Researcher: How can a nanobody grip a site where nonpolar side chains lie among lysines and glutamates, across helices and a strand? The target is the cytotoxic translational repressor of a bacterial toxin-antitoxin stability system.

Target sequence: MKRKVLLRNNKVKASVLKLPEDVRAAFYLLAKEIEITGPVRGNWPNYSKLGKKGVHHCHLKKGKPTYVAIWKEEKEDKERVVFFEYVGTHEGANYDLYK

Starting nanobody: QVQLQESGGGLVQAGGSLRLSCAASGFTFSFPFMGWYRQAPGKEREFVAAIVGPTHTLYADSVKGRFTISRDNAKNTVYLQMNSLKPEDTAVYYCAADSLEDFEIDFYWGQGTQVTVSS

A model of the two together, with the target as the first chain:
Amino acid sequence: MKRKVLLRNNKVKASVLKLPEDVRAAFYLLAKEIEITGPVRGNWPNYSKLGKKGVHHCHLKKGKPTYVAIWKEEKEDKERVVFFEYVGTHEGANYDLYK
Amino acid sequence: QVQLQESGGGLVQAGGSLRLSCAASGFTFSFPFMGWYRQAPGKEREFVAAIVGPTHTLYADSVKGRFTISRDNAKNTVYLQMNSLKPEDTAVYYCAADSLEDFEIDFYWGQGTQVTVSS
Repeated sequence: MKRKVLLRNNKVKASVLKLPEDVRAAFYLLAKEIEITGPVRGNWPNYSKLGKKGVHHCHLKKGKPTYVAIWKEEKEDKERVVFFEYVGTHEGANYDLYK
Repeated sequence: QVQLQESGGGLVQAGGSLRLSCAASGFTFSFPFMGWYRQAPGKEREFVAAIVGPTHTLYADSVKGRFTISRDNAKNTVYLQMNSLKPEDTAVYYCAADSLEDFEIDFYWGQGTQVTVSS
């Protein structure tokens, strides 16, 4: 079942546009997989569900810095929508928001 | 109005070569992603190759060393040079591009071009 995939807000959009080329490429591959096959991406590095219901995380690139993505599946009536909540460096992520 | 038009598919013998083209209109060269996916009958659409920005390329392991992606900035066109073709490369090849003009991540797709590799 195809999911609609969105960026949560202008901050996330700006973050995607500022990613290094290789990280942005990985981000787009991740987003497309989520659209086609859903939000569980166990084949991605360091994939995990976070504490909040329907929130998922993976690494986009290891290194200095490490880049990560956080996304949440939400239900709207009979539709499932996935929002990217954060895309950026691991150190810039506020994981407390997703406990 | 982003439009993608593929060309260059066809029937080729194993070991042969084809060059696919994808002409894009309705967006600027600053696109962060253009690439190729393929779908064989009964299988899910799978990633083949992509070019991000002016220089960064990605390849699926199954095509690495045999396929080369390139971009002509002046023509807003992406090419896929396919060498040493194998029967398992038989599929419909789709051009994909992203235009991040709103908050939706929804790749623009071409209609696809058939590649058939006979043994």

Modeller: It must cover nonpolar surface while leaving polar groups with partners or water. All structures and binding effects here are computed, not measured. Numbering is sequential along each chain, not by an antibody scheme, and the template is the best design so far.

Researcher: In the binder's CDR3, Leu100 touches target Val16 and Leu17, while Phe103 meets target Asn9, Asn10 and Lys13 and hydrogen-bonds to Leu7, backbone to backbone. If we make p.Leu100Tyr/p.Phe103Tyr, do we lose affinity?

Modeller: Yes, predicted affinity falls. No reliable pose emerges, and neither tyrosine can be blamed individually.

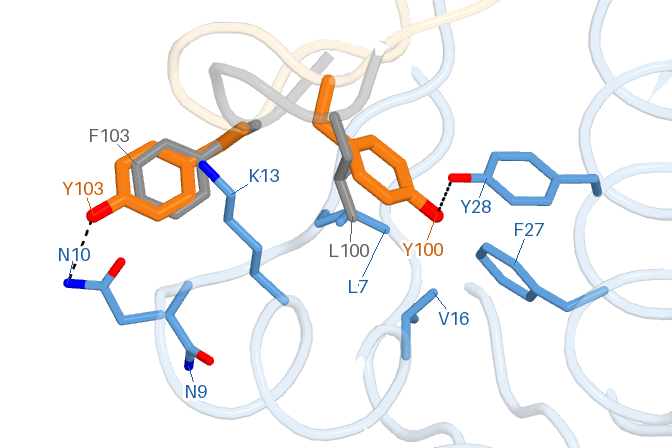
The p.Leu100Tyr/p.Phe103Tyr sites, with old side chains gray, new ones orange, and target residues including Leu7, Lys13 and Val16 blue. The close-ups each come from a single predicted structure, whose polar contacts are dashed; some don't hold up in repeat predictions, and the text doesn't count them.

Researcher: CDR3 Asp98 rests against target Tyr28 and hydrogen-bonds to it. Which better describes p.Asp98Leu: a stronger binder than the template, or a weaker one?

Modeller: A stronger binder, by prediction, so it becomes the template. Leucine keeps the Tyr28 contact without the hydrogen bond, and is probably cheaper to bury than a carboxylate. Binder Phe107 gains target Val5, while binder Leu100 and Ile105 lose some packing.

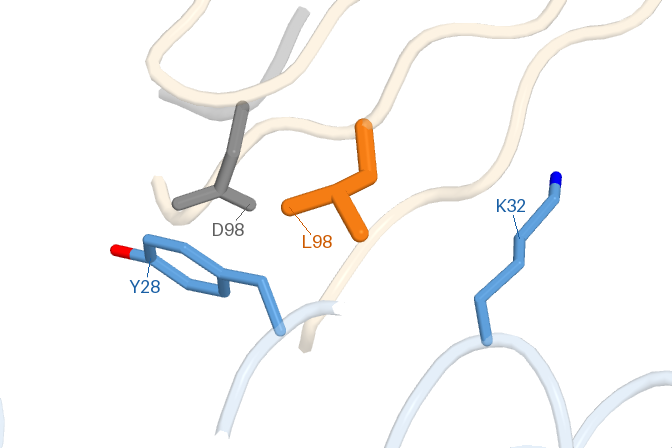
The p.Asp98Leu site with target Tyr28 and Lys32.

Researcher: CDR3 Phe107 lies against target Val5, Ala31, Lys32 and Glu35. Say whether p.Phe107Ile raises binding.

Modeller: It doesn't; it lowers predicted binding sharply. The mutant has no dependable pose, so lost packing is only a guess at the cause.

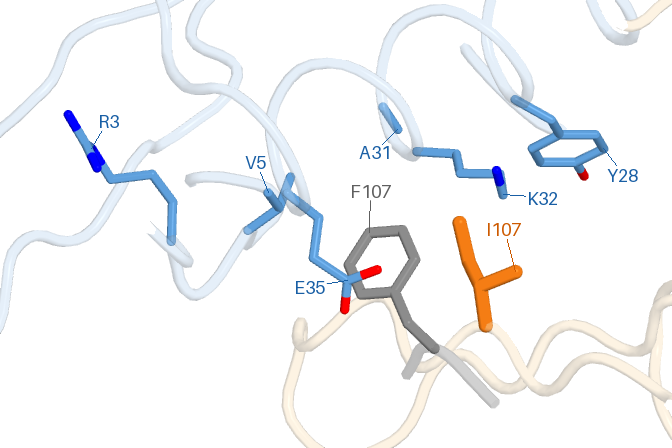
The p.Phe107Ile site with target Val5, Ala31, Lys32 and Glu35.

Researcher: Binder Phe103 still meets target Leu7, Asn9, Asn10 and Lys13. I'd welcome your opinion on whether p.Phe103His pushes affinity up or down.

Modeller: Neither direction, the predictions suggest, so phenylalanine stays. Histidine keeps the backbone bond, packs against Leu7 and hydrogen-bonds to Asn10, but leaves Lys13. Those changes may cancel.

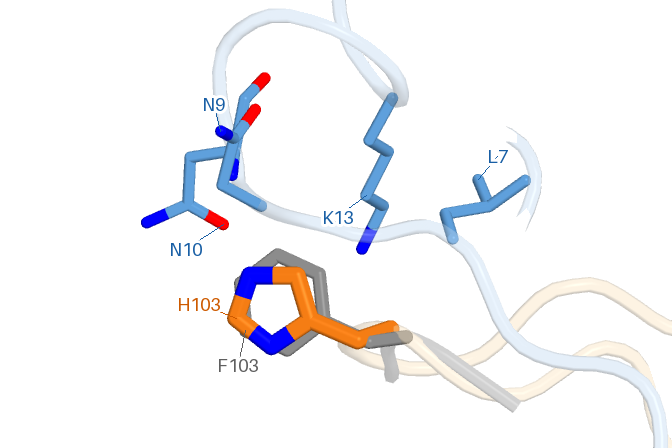
The p.Phe103His site with target Leu7, Asn9, Asn10 and Lys13.

Researcher: CDR1 Pro32 touches target Tyr28. Does p.Pro32Phe strengthen or weaken the complex?

Modeller: It is predicted to weaken it. The ring reaches target Leu17 as well as Tyr28, and binder Thr55 gains a hydrogen bond to target Glu21, so contacts don't explain the loss. Proline's rigidity may help shape the loop.

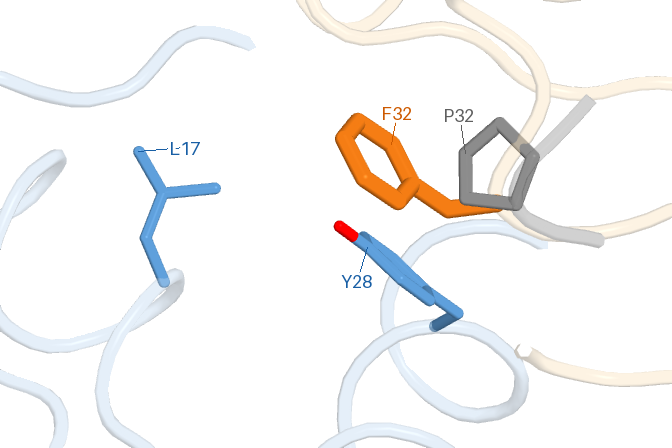
The p.Pro32Phe site with target Leu17 and Tyr28.

Researcher: Return to binder Phe107, against target Val5, Ala31, Lys32 and Glu35. Is p.Phe107Glu a poorer binder than the template?

Modeller: Yes, far poorer in the prediction, with no trustworthy pose. A carboxylate would plausibly be ill suited beside nonpolar Val5 and Ala31 and acidic Glu35.

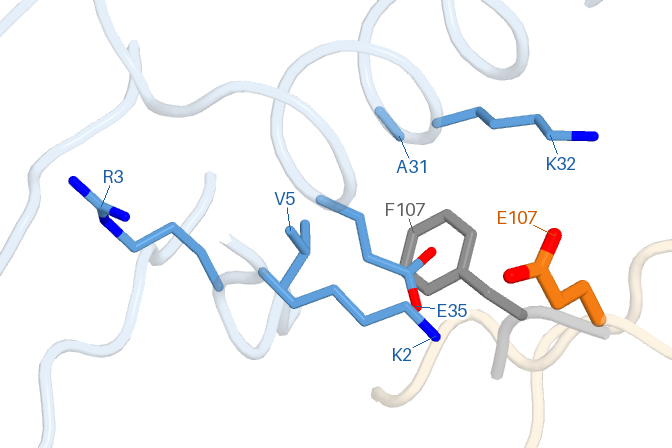
The p.Phe107Glu site with target Val5, Ala31, Lys32 and Glu35.

Researcher: CDR3 Asp102 only grazes target Lys13. If we make p.Asp102Gln, do we lose affinity?

Modeller: No, predicted affinity is kept, and the template is unchanged. Glutamine hydrogen-bonds to Lys13 through its backbone, suggesting that the negative charge is dispensable.

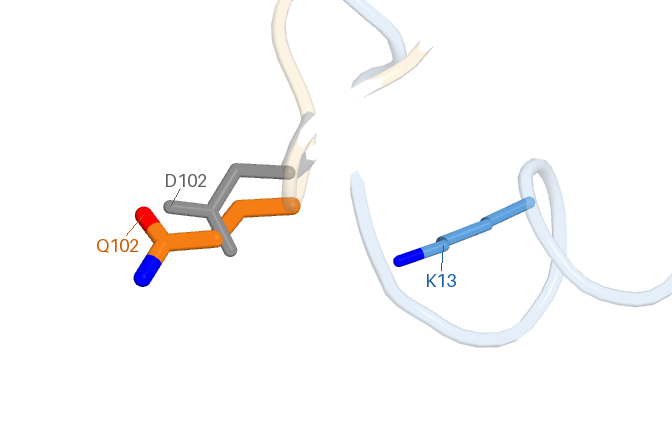
The p.Asp102Gln site with target Lys13.

Researcher: CDR1 Phe33 touches target Tyr28; CDR3 Ile105 touches target Phe27 and pairs backbones with Val5. Is p.Phe33Val/p.Ile105Trp better described as stronger or weaker than the template?

Modeller: Neither; it is predicted to bind equivalently and is not kept. The pose shifts: Val33 meets target Ala25 and Leu29, while Trp105 lacks the backbone bond but covers target Val5, Leu7, Tyr28, Ala31 and Lys32. Framework contacts also rearrange, so gains may offset losses.

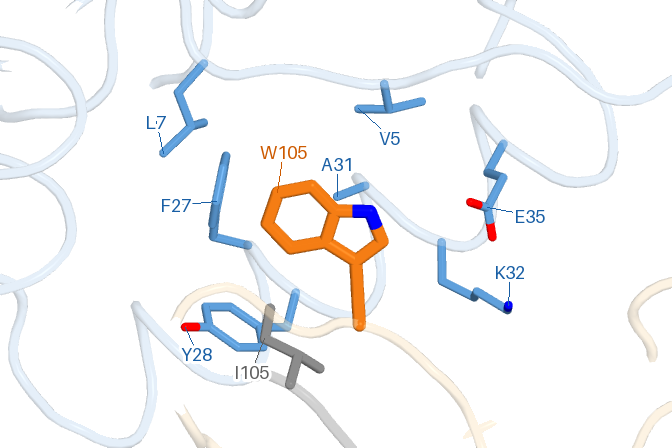
The p.Ile105Trp site, with the old binder laid onto the new pose, beside target Val5, Leu7, Phe27 and Tyr28.

Researcher: With binder Phe33 still against target Tyr28, say whether p.Phe33Trp raises binding.

Modeller: It doesn't; computed binding is flat, and phenylalanine stays. The larger ring touches the same tyrosine and finds no new partner.

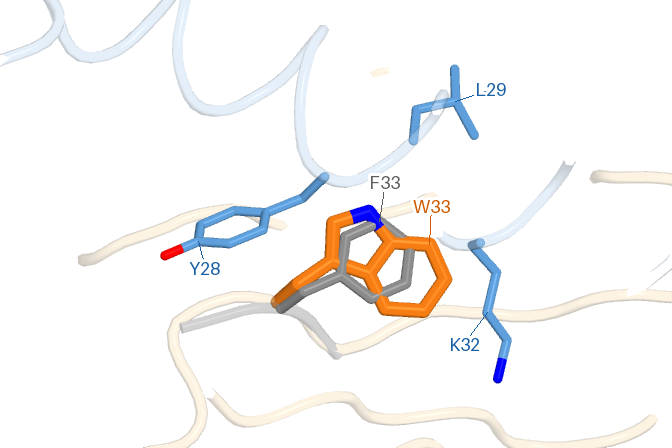
The p.Phe33Trp site with target Tyr28, Leu29 and Lys32.

Researcher: Binder Phe103 bonds to the target's Leu7 backbone and lies against Asn9, Asn10 and Lys13. In your opinion, does p.Phe103Leu push affinity up or down?

Modeller: Up, by prediction, and it joins p.Asp98Leu in the template. Leucine has the same partners, so contacts alone don't explain the gain. A smaller, flexible nonpolar group may fit them more comfortably.

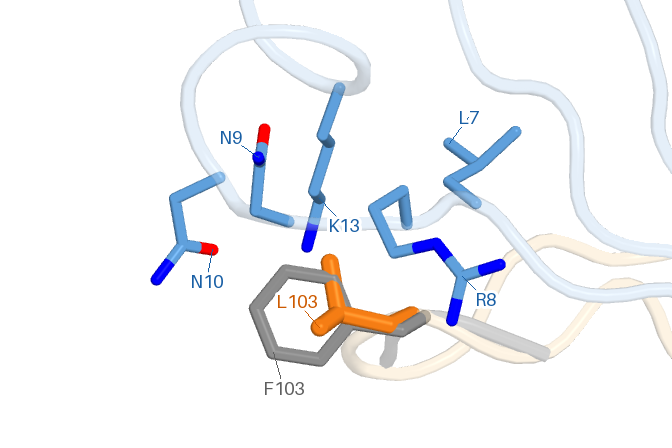
The p.Phe103Leu site with target Leu7, Asn9, Asn10 and Lys13.

Researcher: On this template, Phe107 again spans target Val5, Ala31, Lys32 and Glu35. Does p.Phe107Ile strengthen or weaken this complex?

Modeller: It weakens the modelled complex. Isoleucine keeps Lys32 and Glu35 but misses Val5 and Ala31, probably for lack of reach. Extra packing by binder Leu103 and Ile105 apparently cannot compensate.

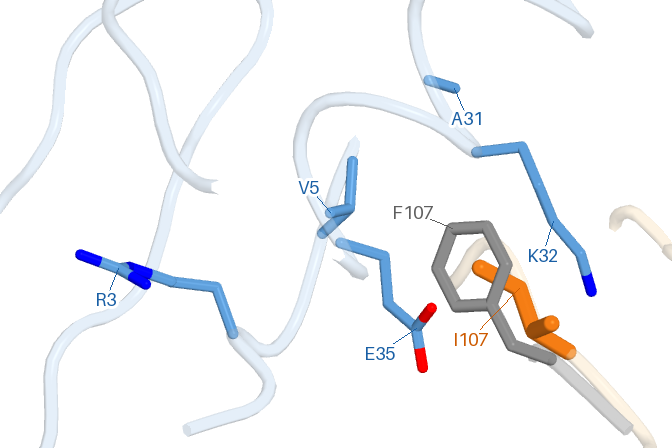
The p.Phe107Ile site with target Arg3, Val5, Ala31, Lys32 and Glu35.

Researcher: CDR3 Glu104 lies against target Lys4 and Leu6, and binder Phe107 has the partners just named. Is p.Glu104Trp/p.Phe107Lys a poorer binder than the template?

Modeller: No, an equivalent one in the prediction, and it is not adopted. Trp104 keeps Lys4 and Leu6, whereas Lys107 makes no lasting contact. Tryptophan might make up for the missing phenyl ring, but neither mutation is seen alone, and other contacts shift too.

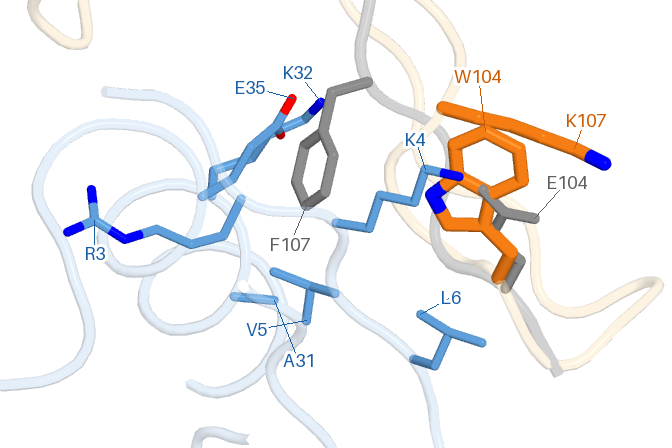
The p.Glu104Trp/p.Phe107Lys sites with target Lys4, Val5, Leu6 and Glu35.

Researcher: Starting again from binder Phe107 on target Val5, Ala31, Lys32 and Glu35, say whether p.Phe107Trp raises binding.

Modeller: It doesn't; it lowers predicted binding. Tryptophan loses Val5 and Ala31, although binder Glu104 gains a salt bridge to target Lys4. Shape seems to matter beyond simply being aromatic.

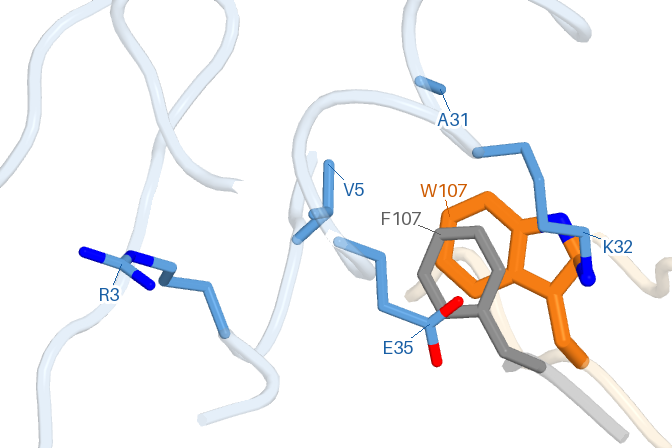
The p.Phe107Trp site with target Val5, Ala31, Lys32 and Glu35.

Researcher: For the same phenylalanine and partners, I'd welcome your view on whether p.Phe107Leu moves affinity up or down.

Modeller: Down, as computed. Leucine also holds target Lys32 and Glu35 without Val5 or Ala31. Hydrophobicity alone appears insufficient to bridge strand and helix.

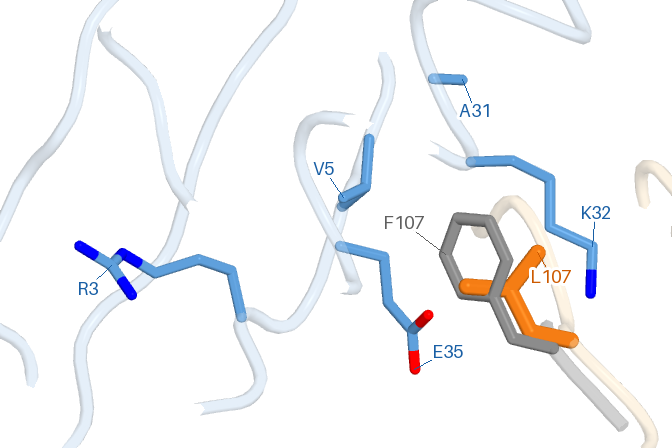
The p.Phe107Leu site with target Val5, Ala31, Lys32 and Glu35.

Researcher: CDR2 Pro54 just brushes target Glu21. Does p.Pro54Glu strengthen or weaken the complex?

Modeller: It does neither in the prediction, so proline stays. Glutamate also hardly reaches Glu21, and water probably screens the like charges.

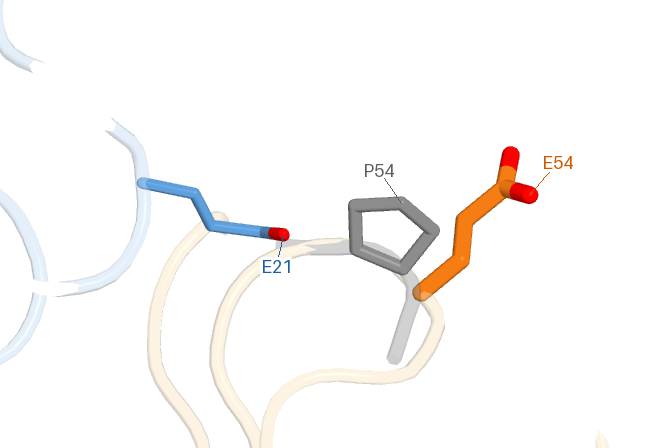
The p.Pro54Glu site with target Glu21.

Researcher: Binder Leu103 pairs backbones with target Leu7 and touches Asn9, Asn10 and Lys13. Is p.Leu103Gln a poorer binder than the template?

Modeller: Yes, it is expected to be poorer. Glutamine keeps the backbone bond and hydrogen-bonds to Asn10, but its packing moves from Asn10 and Lys13 to Leu7, and binder Glu104 loses target Leu6. As with histidine, polar bonding may bring too little to outweigh lost packing and the cost of shedding water.

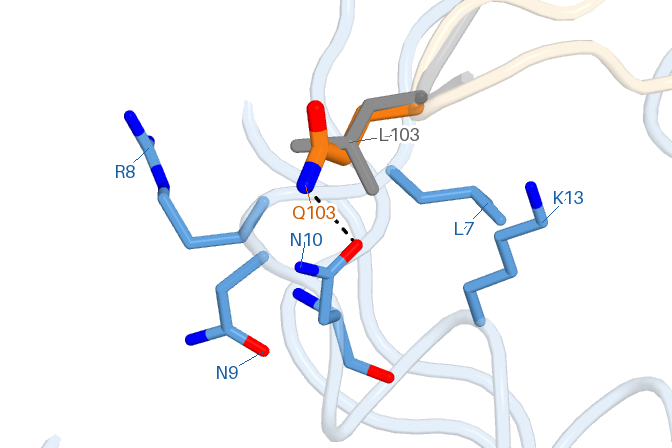
The p.Leu103Gln site with target Leu7, Asn9, Asn10 and Lys13.

Researcher: CDR2 His56 rests on target Glu21, Asp22 and Ala25, and the backbone of binder Asp102 now bonds to target Lys13. If we make p.His56Tyr/p.Asp102Gly, do we lose affinity?

Modeller: No, we gain predicted affinity, and both mutations are kept. Both positions retain their contacts, and binder Glu101 adds a backbone hydrogen bond to Lys13. Tyrosine may cover the helix better, or glycine may let the loop settle, but their contributions cannot be separated.

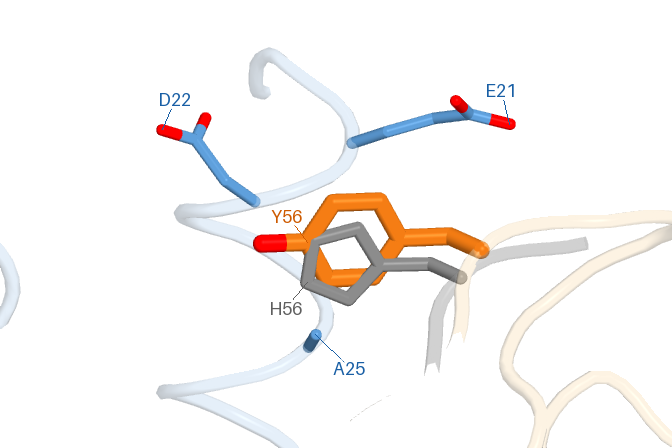
The p.His56Tyr site with target Glu21, Asp22 and Ala25.

Researcher: Which design is best overall?

Modeller: The p.His56Tyr/p.Asp98Leu/p.Asp102Gly/p.Phe103Leu mutant, which has a confidently modelled interface and is predicted to bind far better than the start.

Its sequence: QVQLQESGGGLVQAGGSLRLSCAASGFTFSFPFMGWYRQAPGKEREFVAAIVGPTYTLYADSVKGRFTISRDNAKNTVYLQMNSLKPEDTAVYYCAALSLEGLEIDFYWGQGTQVTVSS

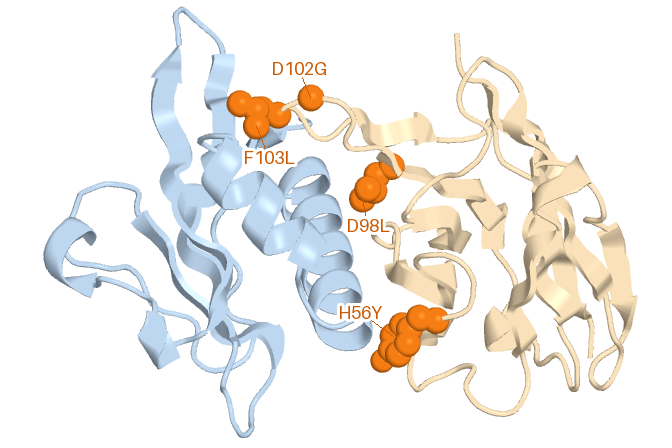
The final complex, with the target pale blue, the binder pale orange and side chains that differ from the start as orange spheres.

Researcher: What does this target want from a binder?

Modeller: The predictions favor a CDR3 whose backbone, at 103 and 105, pairs with target Leu7 and Val5. They favor leucine at binder 98 against target Tyr28, and leucine at 103 against target Asn9, Asn10 and Lys13. At binder 107 they favor phenylalanine, which links target Val5 to the helix bearing Ala31, Lys32 and Glu35. Binder Tyr56 and Gly102 are favored as a pair. Around these, binder Pro32 and Phe33 cover target Tyr28, and framework Tyr37 and Trp109 meet target Lys32.

On the binder, the predictions disfavor phenylalanine at 32, glutamine at 103, tyrosines together at 100 and 103, and every lone replacement tried at 107; lysine there breaks even alongside Trp104. Positions 33, 54 and 102 look more tolerant. Throughout, an added hydrogen bond or a larger side chain does not by itself promise better predicted binding.